The binder covered a patch of NADH-dependent phenylglyoxylate dehydrogenase subunit beta where nonpolar helical side chains lie among loops containing cysteine, proline and asparagine, with charged residues at the margins. The 70-residue minibinder met this surface through helices 1 and 4.

Target sequence: MKKKVLVFEPKKCIGCRLCEGYCAMTHYGVNNPSKSRIRIIRNHKKQIDIAIYCHQCINPPCVEACKFNALSVDSETGAISVEEENCTACRMCVEKCPYAVPSIHPDNNIIMICDLCGGEPKCVEICPENAIQYLEIHKADNIYKSIYTKQAAENLTYREEGK

Starting binder sequence: QSKRMIRFMRRMKRLIKRAKKSGNASEEFERFLGSGDVLEAFEDLDEDDPDAEYILRMFDSISRHLRRLQ

The predicted pose of the binder on its target:
């Protein structure tokens, strides 16, 4: 089975936050962004929305950081699986994630980490613009490179204008 | 309830896609406002409920985006 990962394209995002609501509804039965495993953060100055979402790392720092064996990689999907009985809410996985994605559920104090909804990610299903997609790694990498290339070009433009 | 909110979110997705396809975002938005889906989504929520505020922000963001499509 080819491993797929989530990838987000900021330019396609309209900021509707349907992905947040759908994630919270799917996992916890409430439309509450504090209970969503994907977050949309808006930069009001630049009028851009950024997703905070699990990237399904090949060598996940969150699993390595967990001292209580609460986190593992699901062999079928590559998603992070949480053994809730073992979670102590120590937040080490949050601190070690390079994207700061994991967060503690506010009511039950168990870490919330994306499980890809078992291989059928609801955030992808509900997105009207395909801003978040579930793709094979090589296709996701191409999108990631495209995003970085655009950022690099934008930075060069600022330098030329300012100097 | 959960099923109502999921249905509402699916209808909002459909609204966005129709508005892009039809080229008349104002008409699609007005039809959605007149539907029972909006009232149903707020039926069990207080005005001060954080979920109500979140729904209103989603609605505002979508409304703003749909106006840009005109």

Nothing was tested in an assay; all structures and effects on binding are model predictions. Each design was made from, and compared with, the current lead, initially the starting binder.

Y54F, in helix 4, ranked about level with the start and was not kept. Like the tyrosine, the phenylalanine lay against target N31 and P33. It also reached target R17, E20 and G21, but neither this wider contact nor removing the hydroxyl brought a net gain.

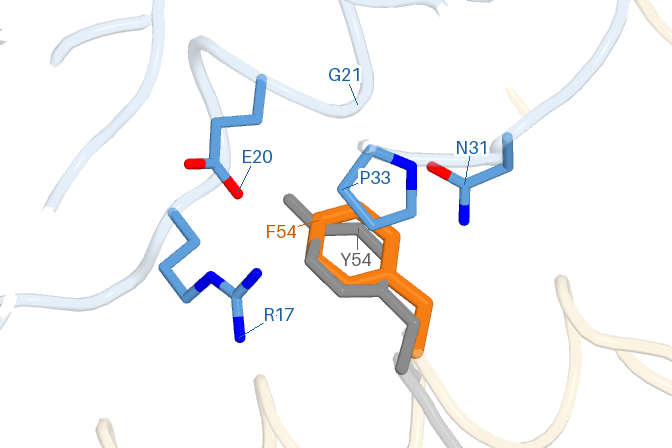
Y54F, with the old side chain gray, the new one orange, and target R17, E20, G21, N31 and P33 blue. The close-ups each come from a single predicted structure, whose polar contacts are dashed; the text counts only contacts that most of the models share.

M9S+M58D was computed to be highly unfavorable. Binder M9, in helix 1, had covered target L18, G21, Y22, M25 and N31, while M58 met the same leucine from helix 4. The variant could not be placed reliably. Loss of nonpolar cover may explain this, although the two effects could not be separated.

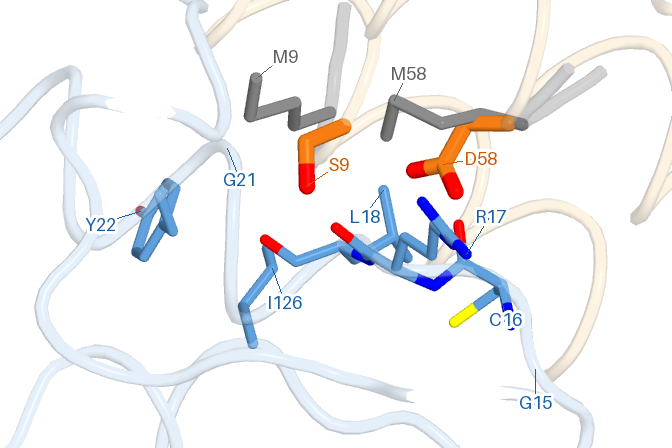
M9S+M58D overlaid on the earlier pose, near target C16, L18, G21 and Y22.

I6F, in helix 1, ranked better and became the current lead. Both side chains rested on target Y22 and M25, so the aromatic ring may simply have fitted that surface more fully. The gain came despite loss of the salt bridge from binder R10 to target E125.

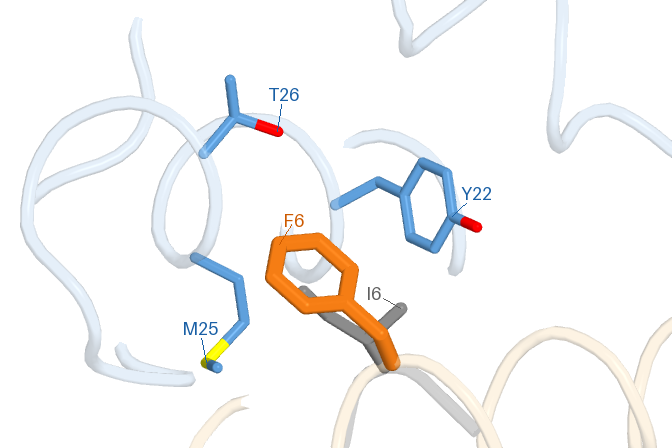
I6F beside target Y22, M25 and T26.

With D51S+Y54N, in helix 4, the modelled interface improved, and both substitutions were carried forward. The old residues had only touched target N31, whereas binder S51 hydrogen-bonded to its backbone and N54 also bonded to that residue. Small polar groups appeared to suit this loop, though neither could be credited alone.

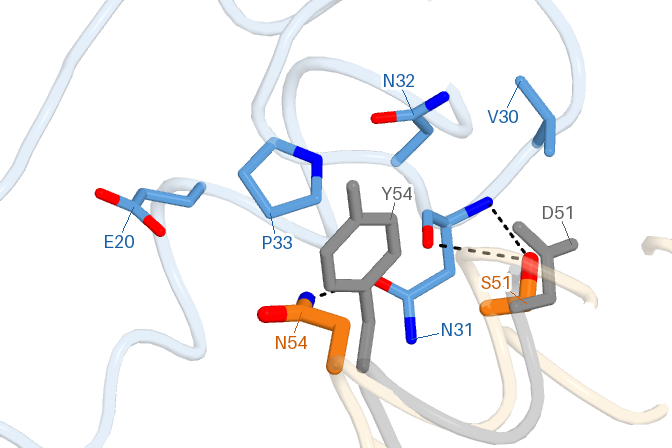
D51S+Y54N with target N31, N32 and P33.

K20L, in helix 1, ranked worse. Leucine still touched target E129 but could not form the lysine's salt bridge, suggesting that charge mattered at this acidic edge.

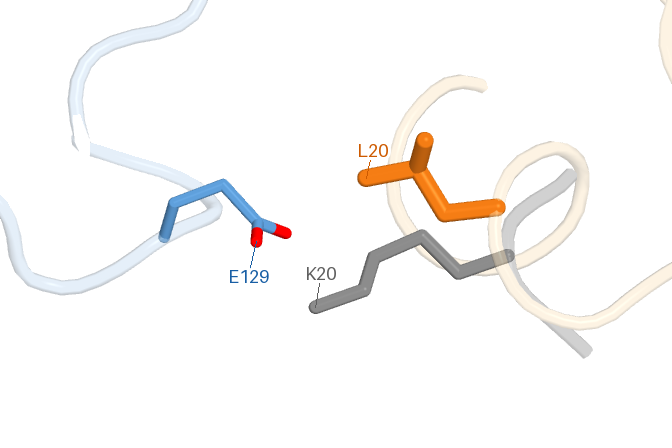
K20L opposite target E129.

I16E made the modelled interface deteriorate sharply. The helix 1 isoleucine had nestled against target I14, C16 and P128, and the variant gave no dependable binding arrangement. Burying a carboxylate among these nonpolar residues would probably cost water contacts without supplying a charged partner.

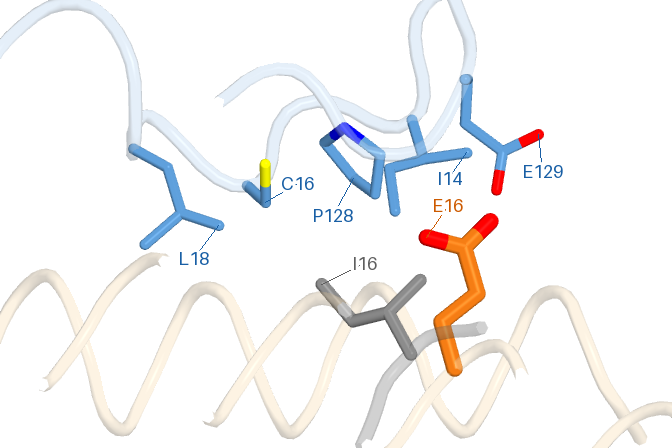
I16E superimposed on the earlier pose, near target I14, C16 and P128.

The double reversion F6I+N54Y was computed to be unfavorable. Binder I6 still met target Y22 and M25, while Y54 kept contact with target P33 but lacked the hydrogen bond to target N31. This agreed with the earlier gains at these positions without apportioning the loss.

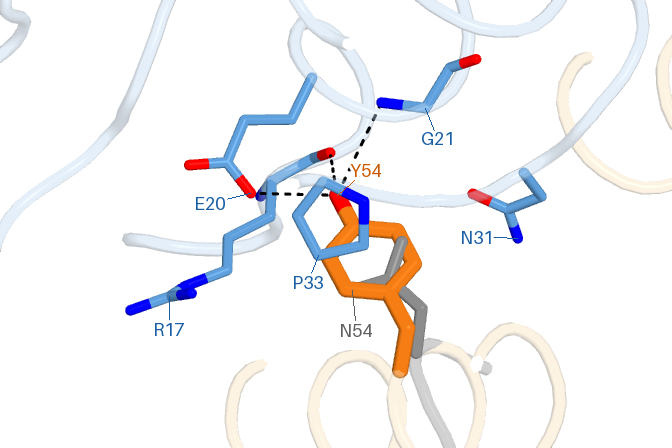
N54Y near target R17, N31 and P33.

P50N+I62W, in helix 4, ranked below the current lead. Asparagine preserved the proline's contact with target N32, while tryptophan found no stable partner where isoleucine had grazed target C16. A salt bridge appeared between binder D48 and target K35, and binder R57 stopped leaning on target R17. These mixed changes did not clearly explain the decline.

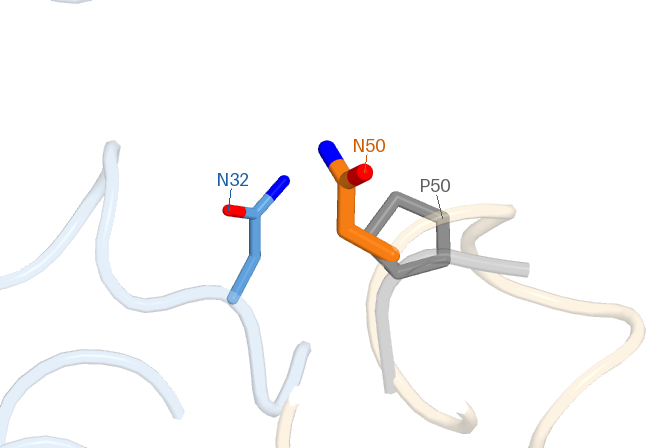
P50N next to target N32.

R10M, in helix 1, left the ranking essentially unchanged and was not adopted. In the current lead, the arginine only brushed target Y22 and I126, and methionine settled against the latter. A positive charge seemed dispensable here.

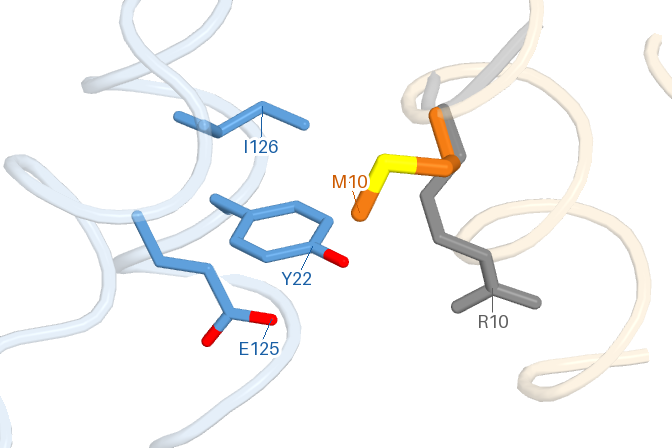
R10M with target Y22, E125 and I126.

S2D+K13I, in helix 1, ranked far worse. Binder D2 lay against target M25, which serine had hardly reached. I13 stayed on target I126 and P128 but lost the lysine's hydrogen bond to the target E125 backbone, and binder I16 parted from target C16. The missing bond was a plausible cause, although the added negative charge may have contributed.

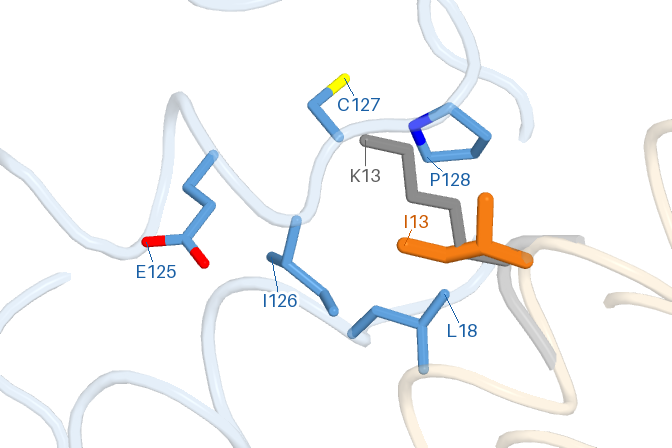
K13I beside target E125, I126 and P128.

M58N, in helix 4, was computed to be favorable and joined the current lead. Asparagine retained the methionine's contact with target L18 and added a hydrogen bond to the target C16 backbone. Binder F6 also reached target T26, and binder S61 met target C16. A neutral amide pairing with the loop backbone probably accounted for the gain.

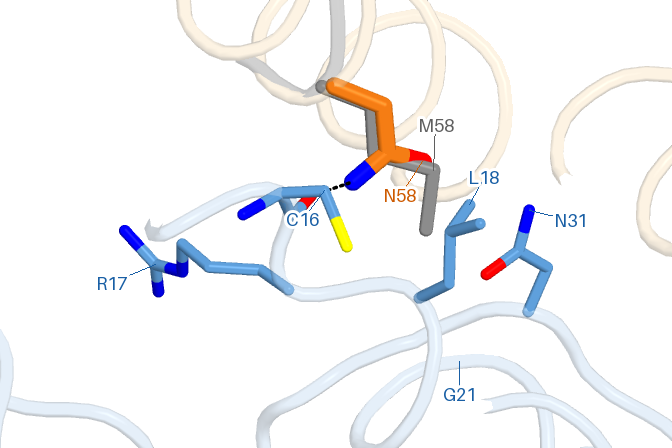
M58N near target C16, R17 and L18.

With M9S+N58Y, the modelled interface deteriorated severely, and the binder's placement became uncertain. Binder M9 had covered target L18, G21 and Y22, and N58 had bonded to target C16. Serine may have left a gap and tyrosine may have crowded the loop, but neither was tested alone.

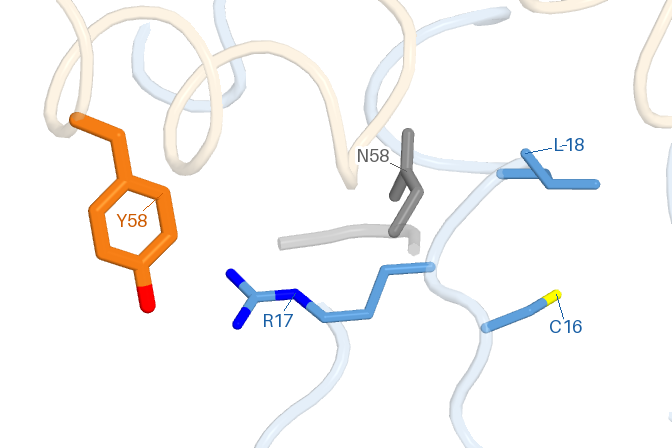
N58Y overlaid on the earlier pose, with target C16, R17 and L18.

S51R, in helix 4, was computed to be strongly unfavorable. Arginine lay along target V30 and N31 without the serine's backbone hydrogen bond, and binder F6, R10 and P50 lost contact with target T26, Y22 and N32, respectively. The long side chain may have prevented close seating.

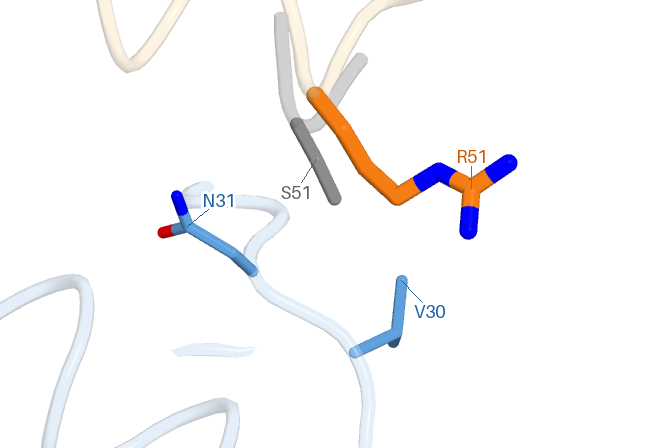
S51R against target V30 and N31.

N54S was computed to be roughly neutral, so asparagine stayed. Serine likewise hydrogen-bonded to target N31 and touched target P33, suggesting that either small polar residue could serve.

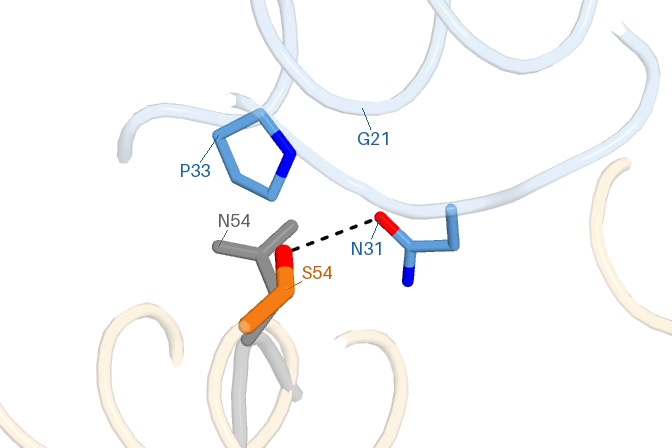
N54S with target G21, N31 and P33.

R14D+S61N ranked better, and the pair was retained. Binder position 14, in helix 1, had no lasting target contact before or after. In helix 4, N61 kept the serine's hydrogen bond to the target G15 backbone and its contact with target C16, while adding packing against the glycine. That closer fit may have helped, but an indirect effect of the charge reversal was not excluded.

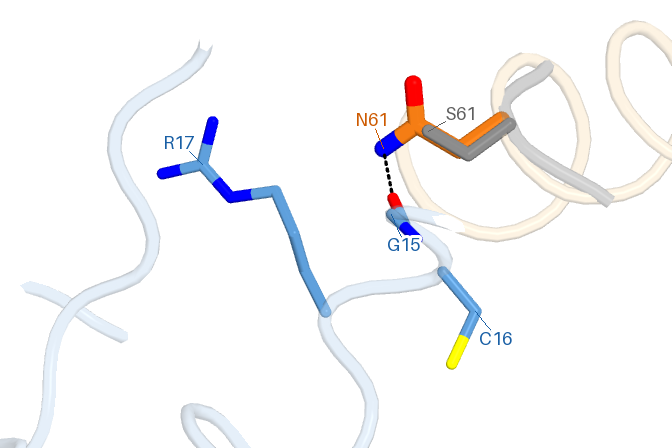
S61N beside target G15, C16 and R17.

M9H ranked about the same as the current lead, which kept its methionine. Histidine maintained contact with target L18, G21 and Y22 and extended to target M25 and I126. The site apparently tolerated a more polar side chain of comparable bulk.

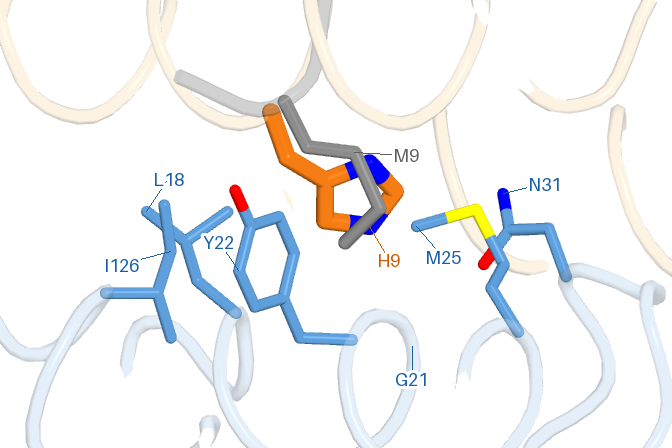
M9H among target L18, G21, Y22, M25 and I126.

P50F+R64M, in helix 4, caused the modelled interface to deteriorate greatly. Phenylalanine touched target N32 as proline had. Methionine gave up the arginine's contact with target R42, although this also separated two like charges. The contacts did not account for so large a loss.

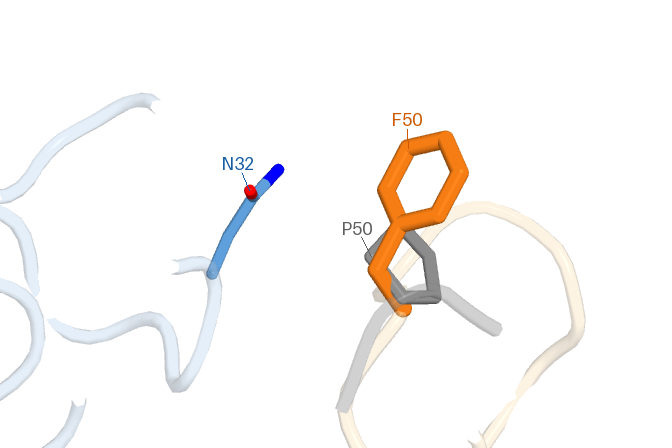
P50F next to target N32.

M9Q+K13E, in helix 1, ranked much worse, and no trustworthy complex emerged. Glutamine made the partner of target L18, G21 and Y22 more polar. Glutamate could not donate the lysine's hydrogen bond to the target E125 backbone and may have been repelled by that acidic region. Their separate effects remained unresolved.

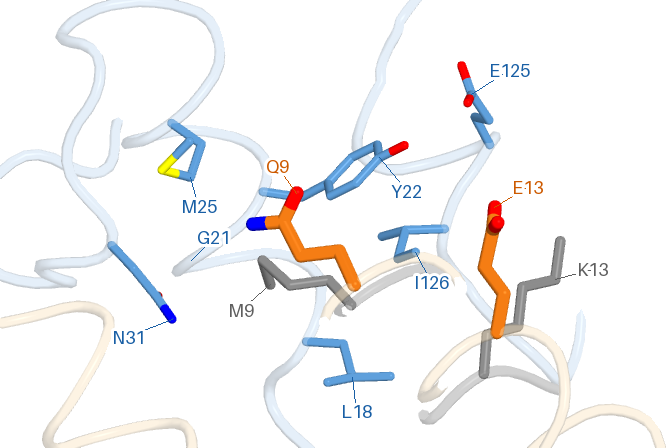
M9Q+K13E superimposed on the earlier pose, near target L18, Y22, E125 and I126.

The best design overall carried I6F+R14D+D51S+Y54N+M58N+S61N. It ranked far better than the start, and its interface was predicted with confidence.

Final binder sequence: QSKRMFRFMRRMKDLIKRAKKSGNASEEFERFLGSGDVLEAFEDLDEDDPSAENILRNFDNISRHLRRLQ

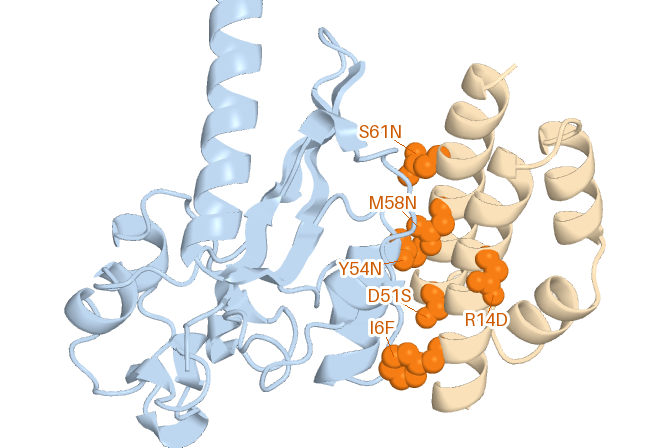
The final complex, with the target pale blue, the binder pale orange and side chains that differ from the start as orange spheres.

The predictions favored a largely nonpolar face on binder helix 1: phenylalanine at position 6 over target Y22 and M25, methionine or the similarly sized histidine at 9 over target L18 and Y22, and isoleucine at 16 against target I14, C16 and P128. Beside this face, they favored lysine at binder position 20 for a salt bridge to target E129, and probably at 13 for a hydrogen bond to the target E125 backbone. Binder position 10 accepted arginine or methionine.

On helix 4, the predictions favored compact, neutral side chains that hydrogen-bond to the target's loops: serine at 51 and asparagine or serine at 54 for target N31, asparagine at 58 for target C16, and asparagine at 61 for target G15. Of these gains, only that at 58 was isolated. The clearest binder changes to avoid were an acid at 16, a bulky arginine at 51 and loss of the charge at 20. Paired substitutions also argued, less directly, against shrinking M9, replacing K13 or P50, or placing aspartate or tyrosine at 58.